# Mutations in a minibinder against a QdtA-type cupin protein

The target was a Patescibacteria protein annotated as containing a sugar 3,4-ketoisomerase QdtA cupin domain; the sequence used may be one domain of it.

Target sequence: MLEKFYYKNTLIAIRITRFSKGSVPHTEPQEPLGLLTLGHPKGSYLKAHIHRPKKRITNQRLQECFVVKKGKVRVDLYGPDKKFFKYLYLKQGQALLTVNGGHGFHILEDCEIFEVKNGPYIEDKDFIEVSEHKT

Starting binder, 76 residues: SSDTLTVPQAKALAKKIIADGPKNAKTEEIDDVMEAISDAPNSDKKGKGELLELALQAAPNNPDVHRFVAVEGKKL

Co-folded model of the target and the binder:
Amino acid sequence: MLEKFYYKNTLIAIRITRFSKGSVPHTEPQEPLGLLTLGHPKGSYLKAHIHRPKKRITNQRLQECFVVKKGKVRVDLYGPDKKFFKYLYLKQGQALLTVNGGHGFHILEDCEIFEVKNGPYIEDKDFIEVSEHKT
Amino acid sequence: SSDTLTVPQAKALAKKIIADGPKNAKTEEIDDVMEAISDAPNSDKKGKGELLELALQAAPNNPDVHRFVAVEGKKL
């Protein structure tokens, strides 16, 4: 199952909890971080190939995909204006692609997570202050 | 996920926490209730609304719960 999370009509994140049959793209072709799921039965063959070098244009927004190998986390989602709008949860075998806004992770069980992001690496974090007095 | 509580199950857990005294609540129990609220569809306004109220009673001093209830309540 694929779920999209919006803040004021802006797509913030995509959560994948179940695979569909086949090779399924989940991102628009122009997104700098392409996410697909591959769900194929035993005995399938996905043809061997290489990818020719091509010049690719990416936007400057960092996108990240988190894949939970082990454990459980709560993800706090924020809009681009740094306002909290949603908790969501990730556990073993689930993935979250973040395409906009902000996110914070609370580790609920000892975890191991793959994090994939578009490059190059740039020091760009803008931290969100969490306060019980803000609404 | 097959291990997320249903709305009725989450309500039962929240009521147990309230009856046992919120100070005795385990963090993982509060997280289970919050997860069920997060996964419940906004179209279930009555069920989700009741669960939000129970969550606040079950964890009255938890600022994360207060923030979540305030935000999710406005969506209903």

The site lay mainly on target strands, where aromatic residues (Tyr78, Phe85, Tyr87, Tyr89 and the loop residue Phe84) sat among charged ones (Arg15, Lys72, Arg74, Asp76, Lys86 and Lys91). The binder faced it with helices 2 and 4. All structures and binding effects were computed, not measured, and may be mistaken. Each candidate was made from the running best and compared with it.

## Helices 2 and 4 on the target strands

The first candidate, with binder Met34 to Ala and Ser38 to Asp, was a poorer predicted binder than the start. In helix 2, Met34 had rested against target Tyr87, while Ser38 had hydrogen-bonded to Lys86 and the Tyr87 backbone. The candidate could not be placed reliably. Lost nonpolar surface or a carboxylate too close to the target backbone could have been responsible.

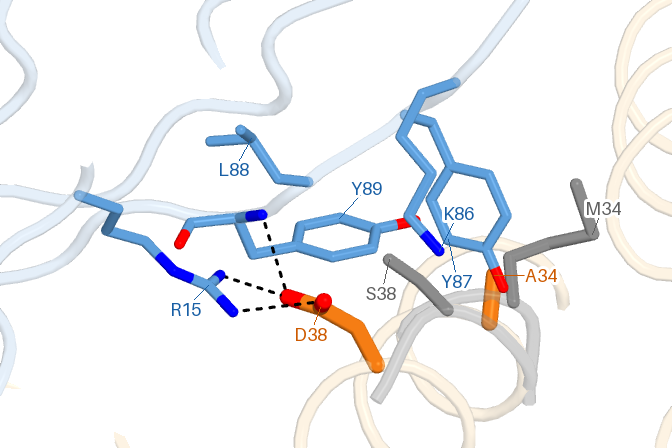
Binder Ser38 to Asp and Met34 to Ala near target Lys86, Tyr87 and Tyr89, with old side chains gray, new ones orange and target residues blue. Each close-up shows one of several predicted models, with close polar atoms joined by dashes; the description keeps to bonds found in a majority of the models.

Ser1 to Tyr with Arg67 to Phe was predicted to weaken binding greatly. Ser1, in the binder's N-terminal loop, had only grazed target Lys91. Arg67, in helix 4, had formed a salt bridge with target Asp76, hydrogen-bonded to Tyr78 and Tyr87, and lain against Phe84 and Tyr87. Phenylalanine cannot supply those polar bonds, which may explain why no dependable pose emerged.

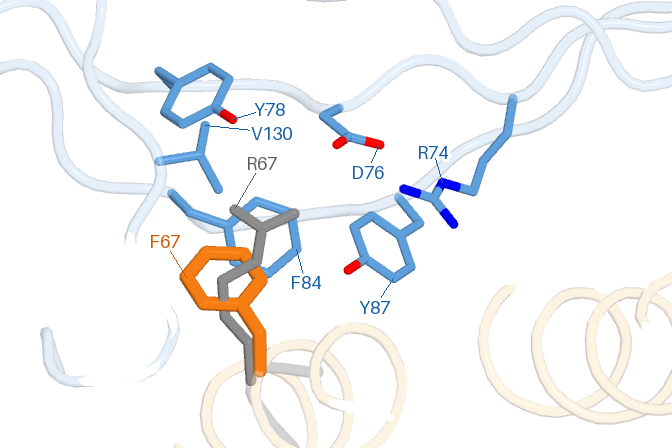
Arg67 to Phe, laid onto the earlier pose, near target Asp76, Tyr78, Phe84 and Tyr87.

Asp3 to Phe, paired with Arg67 to Phe, was computed to be strongly unfavorable. Binder Asp3 had also made only marginal contact with target Lys91, and the pose was again uncertain. The shared loss of Arg67 was the likelier cause in both candidates, although it was never tested alone.

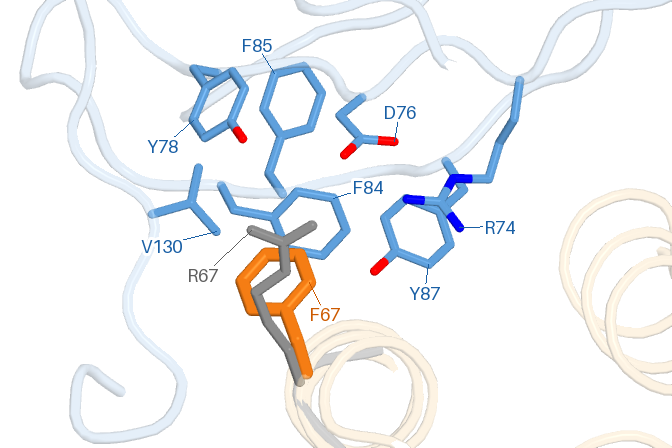
Arg67 to Phe, laid onto the earlier pose, with target Arg74, Asp76, Tyr78 and Tyr87.

With Asp31 to Glu and Asp39 to Glu, both in helix 2, predicted affinity increased. Binder Asp31 had simply leaned on target Leu108. Glu31, longer by a methylene, kept that contact and added a salt bridge to Arg74 and a hydrogen bond to Tyr89. Glu39 preserved the salt bridge to target Arg15 but came near the like charge of Glu3. The contacts suggested that reach at position 31 mattered more, and both mutations entered the running best.

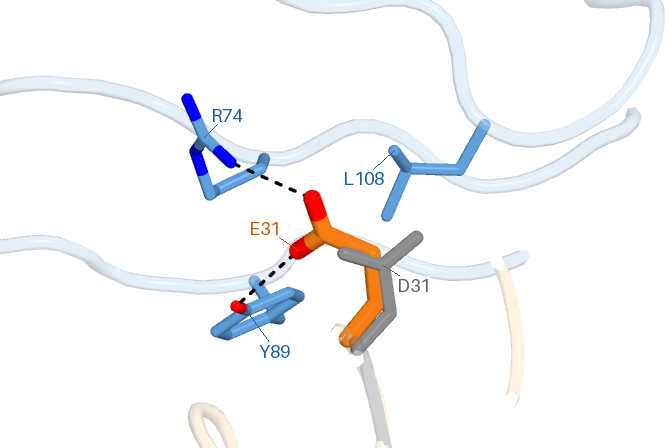
Asp31 to Glu beside target Arg74, Tyr89 and Leu108.

Glu35 to Asp and Phe68 to Met gave a much poorer predicted binder, with no trustworthy placement. Glu35, in helix 2, had paired with target Lys72 and Lys91 while lying across Tyr89; Phe68, in helix 4, had contacted Tyr87. Aspartate retained the charge but may have been too short to deliver it.

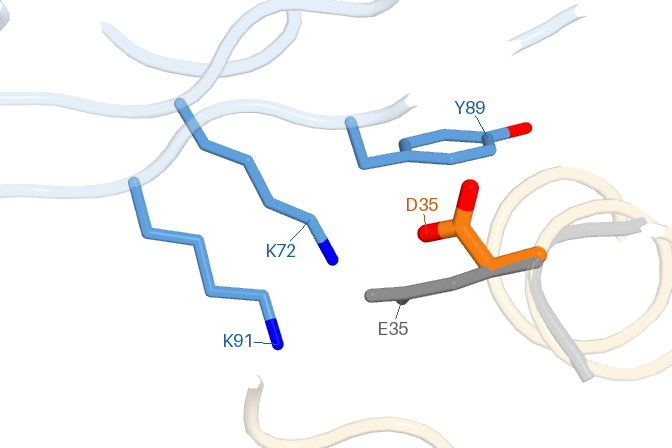
Glu35 to Asp, laid onto the earlier pose, near target Lys72, Tyr89 and Lys91.

Three helix 4 mutations, Arg67 to Trp, Phe68 to Leu and Glu72 to Lys, lowered predicted affinity sharply. The pose was unresolved. Tryptophan could not have replaced the salt bridges from binder Arg67 to target Asp76 and Glu132. Leucine offered target Tyr87 less surface, and the charge reversal put a cation at a position that had skirted target Lys86.

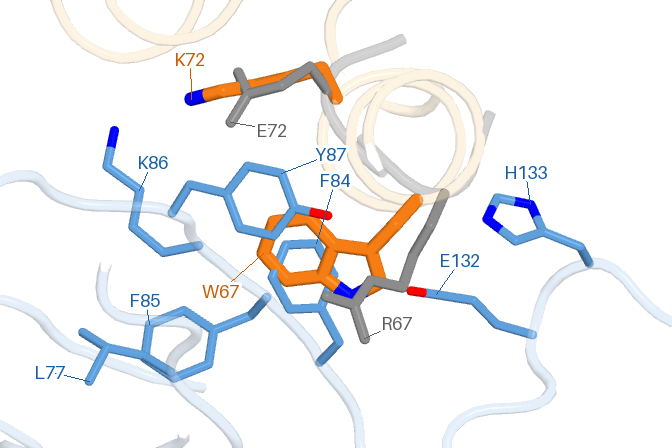
Arg67 to Trp and Glu72 to Lys, laid onto the earlier pose, near target Phe84, Lys86, Tyr87 and Glu132.

The combination of Glu35 to Trp, Phe68 to Thr and Lys75 to Trp was computed to be highly unfavorable. It removed the acid facing target Lys72 and Lys91, the ring against Tyr87, and the helix 4 amine that had bonded to the Phe85 backbone. Without a reliable pose, these losses could not be separated from possible crowding by the tryptophans.

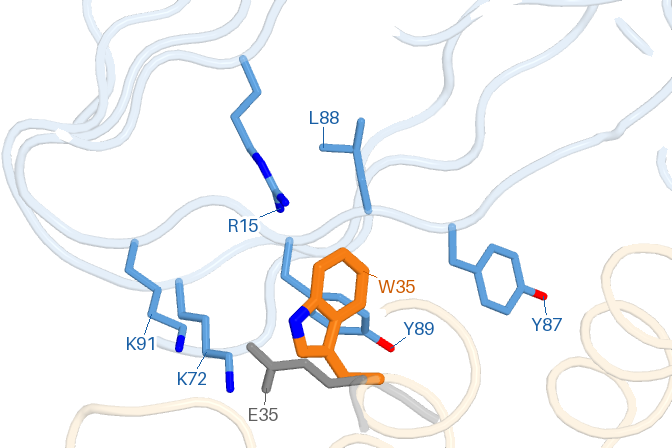
Glu35 to Trp, laid onto the earlier pose, among target Lys72, Tyr89 and Lys91.

## Contacts around target Arg74 and Tyr87

Asp64 to Glu, Phe68 to Gln and Lys75 to Arg, all in helix 4, were together predicted to strengthen binding greatly. Each kept its predecessor's main interaction: Glu64 with target Arg74, Gln68 with Tyr87, and Arg75 with the Phe85 backbone. In helix 2, binder Glu31 and Ser38 settled against target Tyr89, and Met34 against Arg74.

There were apparent costs as well. Binder Glu64 and Arg75 approached the like charges of target Asp76 and Lys86, respectively, and the salt bridges from binder Asp32 to Lys72 and from Glu35 to Lys91 disappeared. A closer overall fit may have outweighed these, though no single mutation could be credited. This candidate became the running best.

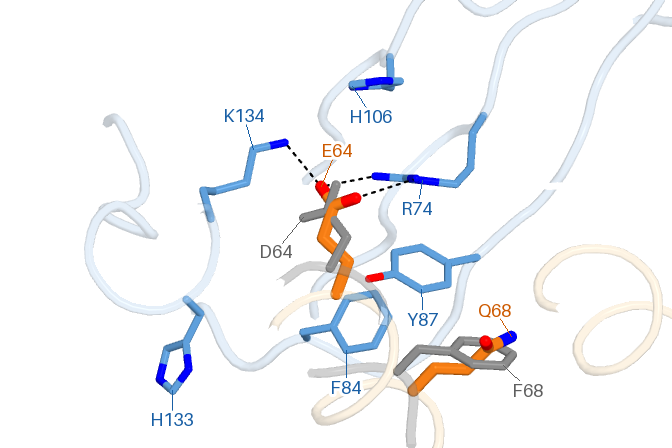
Asp64 to Glu and Phe68 to Gln near target Arg74, Phe84 and Tyr87.

Predicted affinity decreased with Glu31 to Asp and Pro63 to Lys. The shorter binder Asp31 lost the bonds to target Arg74 and Tyr89 and scarcely reached Tyr89 or Leu108, while Met34 parted from Arg74. Lys63, in helix 4, contacted target Glu132 where proline had met His133. The result was consistent with a need for length at position 31.

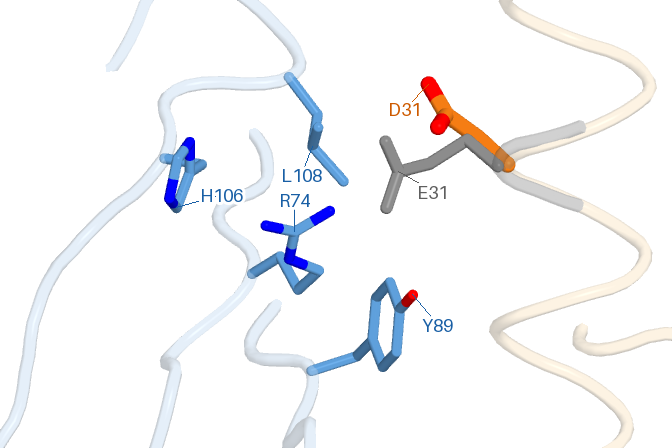
Glu31 to Asp near target Arg74, Tyr89 and Leu108.

Glu31 to Asp with Gln68 to Leu was predicted to weaken binding. Binder Asp31 again fell short of target Arg74. Leu68 stayed against target Tyr87, but Met34 lost contact with Arg74 and Tyr87, and Ser38 lost its bond to the Tyr87 backbone. The recurring losses at position 31 supported the earlier inference without clearing the leucine.

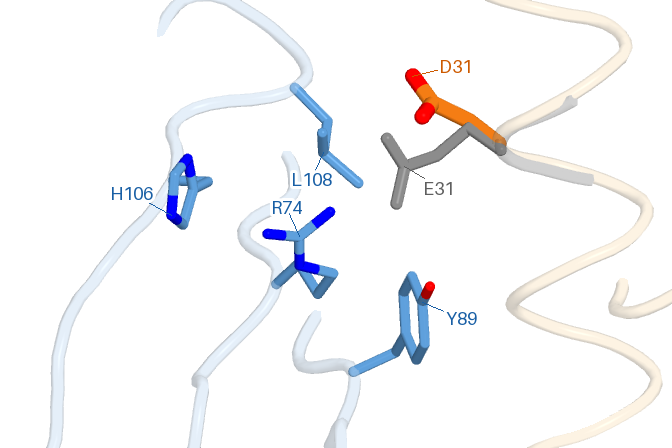
Glu31 to Asp with target Arg74, Tyr89, His106 and Leu108.

The candidate carrying Glu35 to Met and Val71 to Ile was a far poorer predicted binder. Met35 lay against target Lys72 and Tyr89 but could not form a salt bridge, and the return of one between binder Asp32 and Lys72 evidently did not compensate. Ile71, in helix 4, contacted target Phe84 and Phe85 as valine had. The missing charge seemed the likelier cause, although the added bulk of isoleucine could have contributed.

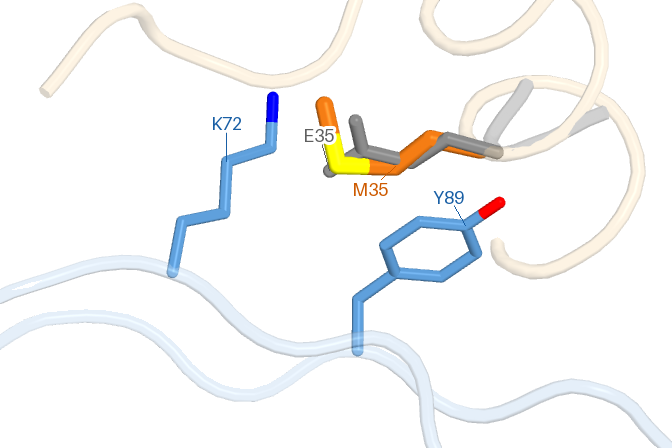
Glu35 to Met beside target Lys72 and Tyr89.

Glu64 to Gln and Arg67 to Pro were computed to be very unfavorable. Neutral Gln64 gave up the salt bridge to target Arg74 and the bond to Tyr87. Pro67 lost the arginine's whole network with target Asp76, Tyr78, Phe84 and Tyr87, and merely brushed His133. Proline, which lacks a backbone NH, may also have strained helix 4.

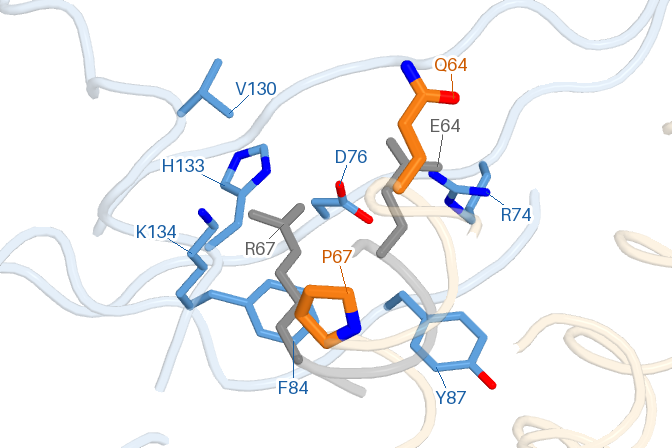
Arg67 to Pro and Glu64 to Gln near target Arg74, Asp76, Phe84 and Tyr87.

For Glu35 to Met with Ser38 to Pro, predicted affinity fell steeply. Met35 again lacked the salt bridge to target Lys72, and Pro38 had no hydroxyl to offer the Tyr87 backbone. The pose shifted, and binder Glu31 left target Arg74 and Tyr89 for Lys72, ending up near the like charge of Glu109. The disruption thus appeared to spread along helix 2.

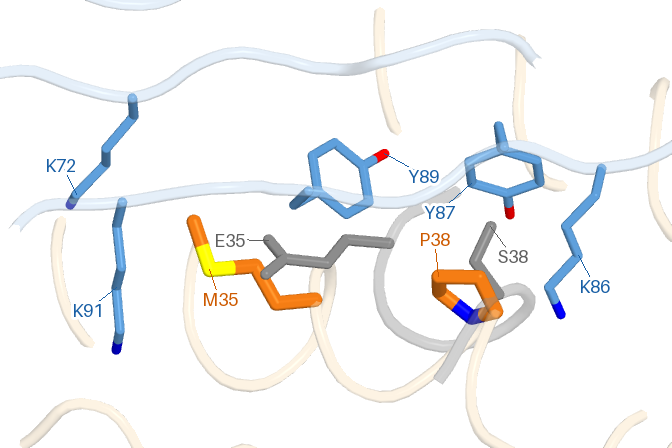
Ser38 to Pro and Glu35 to Met near target Lys72, Lys86, Tyr87 and Tyr89.

Glu39 to Asp, Pro63 to Lys and Gln68 to Ala were predicted to weaken binding markedly. The binder adopted a different pose, in which Asp39 had lost target Arg15 and only skimmed Lys86, Lys63 had no lasting partner, and Ala68 hardly met Tyr87. Aspartate at position 39 had reached Arg15 in the starting design, so its shortness alone was an unlikely explanation. Reduced contact at position 68 may have helped unseat the binder.

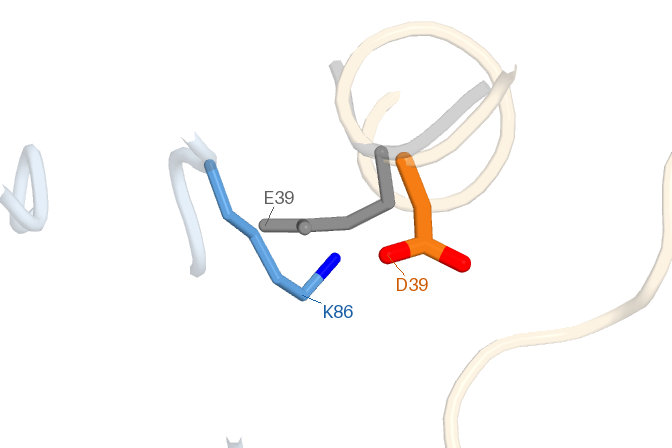
Glu39 to Asp near target Lys86, with the old binder laid onto the new pose.

Met34 to Val with Glu35 to Tyr made a much poorer predicted binder, whose position remained uncertain. Valine, short and less suited to helices, replaced the side chain that had spanned target Arg74 and Tyr87. Tyrosine removed the charge paired with target Lys72. Either change could have destabilized the helix 2 contact.

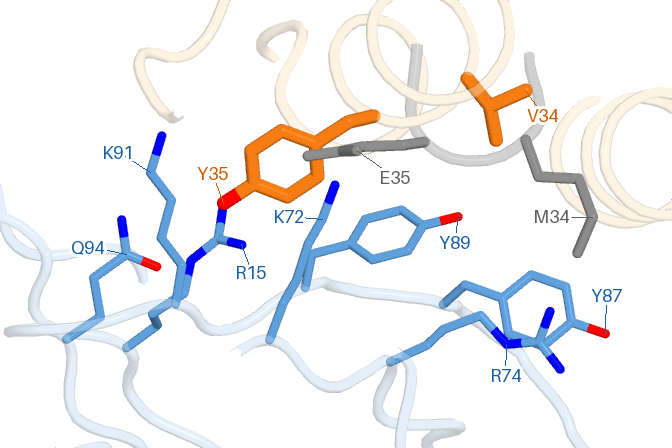
Glu35 to Tyr and Met34 to Val near target Lys72, Arg74, Tyr87 and Tyr89.

## The interface margins and center

Glu31 to Leu and Arg75 to Lys produced a large decrease in predicted affinity. Binder Leu31 could not bond to target Arg74 or Tyr89 and made little contact even with nonpolar Leu108. Lys75 lost the hydrogen bond to the target Phe85 backbone, although lysine had made it in earlier designs. Both margins of the interface appeared to loosen.

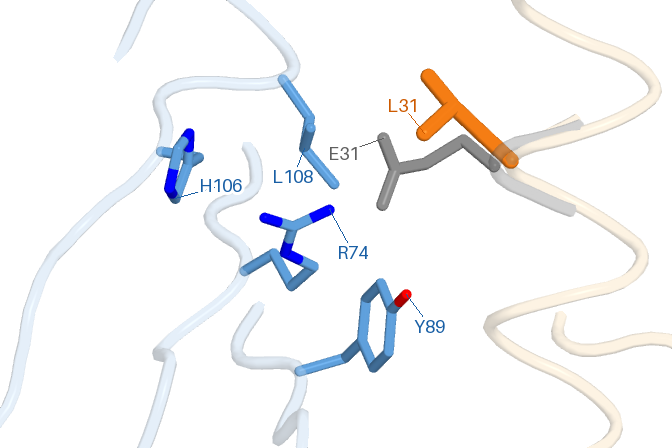
Glu31 to Leu near target Arg74, Tyr89 and Leu108.

Ser2 to Arg and Lys23 to Glu, both in binder loops, were computed to be favorable. Arg2, like serine, stayed at the fringe of target Lys72 and Lys91, and position 23 had no persistent target contact before or after. Binder Arg67 was no longer close to the like charge of target Arg74, but the mutated residues' own contacts did not explain the gain. Both mutations were carried into the running best.

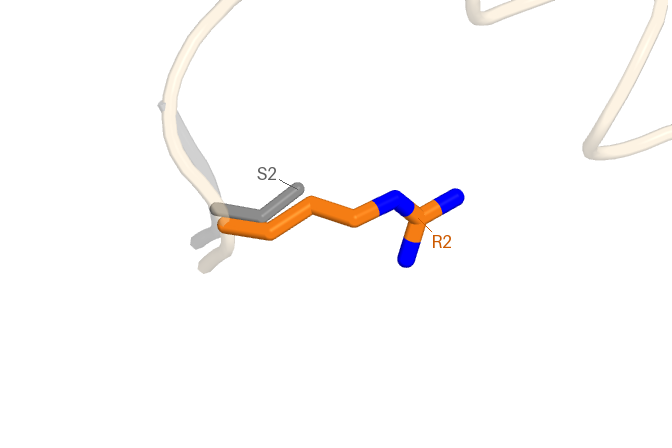
Ser2 to Arg, with no target residue close enough to be drawn.

Met34 to Phe with Gln68 to Tyr was predicted to weaken binding substantially. Binder Tyr68 added a hydrogen bond to target Arg74 and contact with Phe84, while Phe34 kept Tyr87 but lost Arg74. Elsewhere, the backbone hydrogen bonds from binder Ser38 to target Lys86 and from Glu64 to Tyr87 were lost. The two rings may have crowded the center at the expense of the surrounding fit.

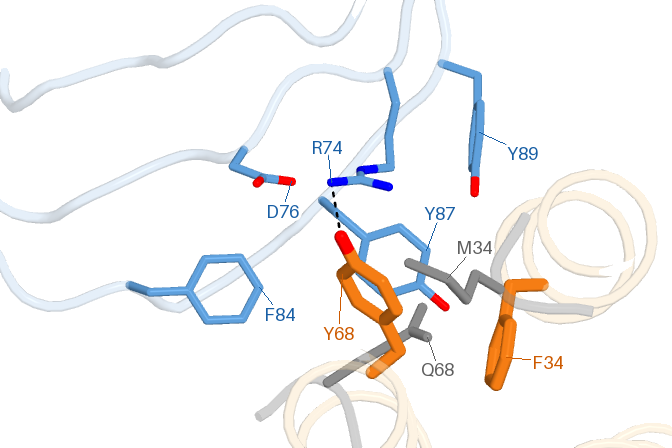
Gln68 to Tyr and Met34 to Phe near target Arg74, Phe84 and Tyr87.

## What the predictions favored at this site

The best design overall carried Ser2 to Arg, Lys23 to Glu, Asp31 to Glu, Asp39 to Glu, Asp64 to Glu, Phe68 to Gln and Lys75 to Arg. It was a far better predicted binder than the start, with a confidently modelled interface.

Final sequence: SRDTLTVPQAKALAKKIIADGPENAKTEEIEDVMEAISEAPNSDKKGKGELLELALQAAPNNPEVHRQVAVEGKRL

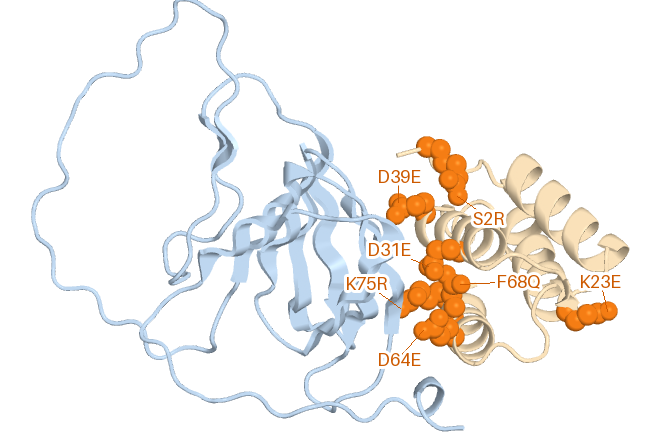
The final complex, with the target pale blue, the binder pale orange and side chains that differ from the start as orange spheres.

The predictions favored long acidic side chains facing the target's basic residues: binder Glu31 and Glu64 at Arg74, Glu35 at Lys72, and Glu39 at Arg15. They also favored Arg67, whose charge and hydrogen-bond donors suited target Asp76, Tyr78 and Tyr87. Around target Tyr87, the preferred set was flexible Met34, small hydroxyl-bearing Ser38 and polar Gln68. At the edge, binder Val71 covered target Phe84 and Phe85, Glu72 paired with Lys86, and Arg75 bonded to the Phe85 backbone.

Since mutations always came in groups, these preferences remained inferences. The predictions argued against shortening or neutralizing the acids at binder positions 31 and 35, replacing Arg67, placing proline at the helical contacts, and putting aromatic rings at both 34 and 68. Despite its exposed aromatic residues, this site favored well-placed charges and hydrogen bonds over added hydrophobic bulk.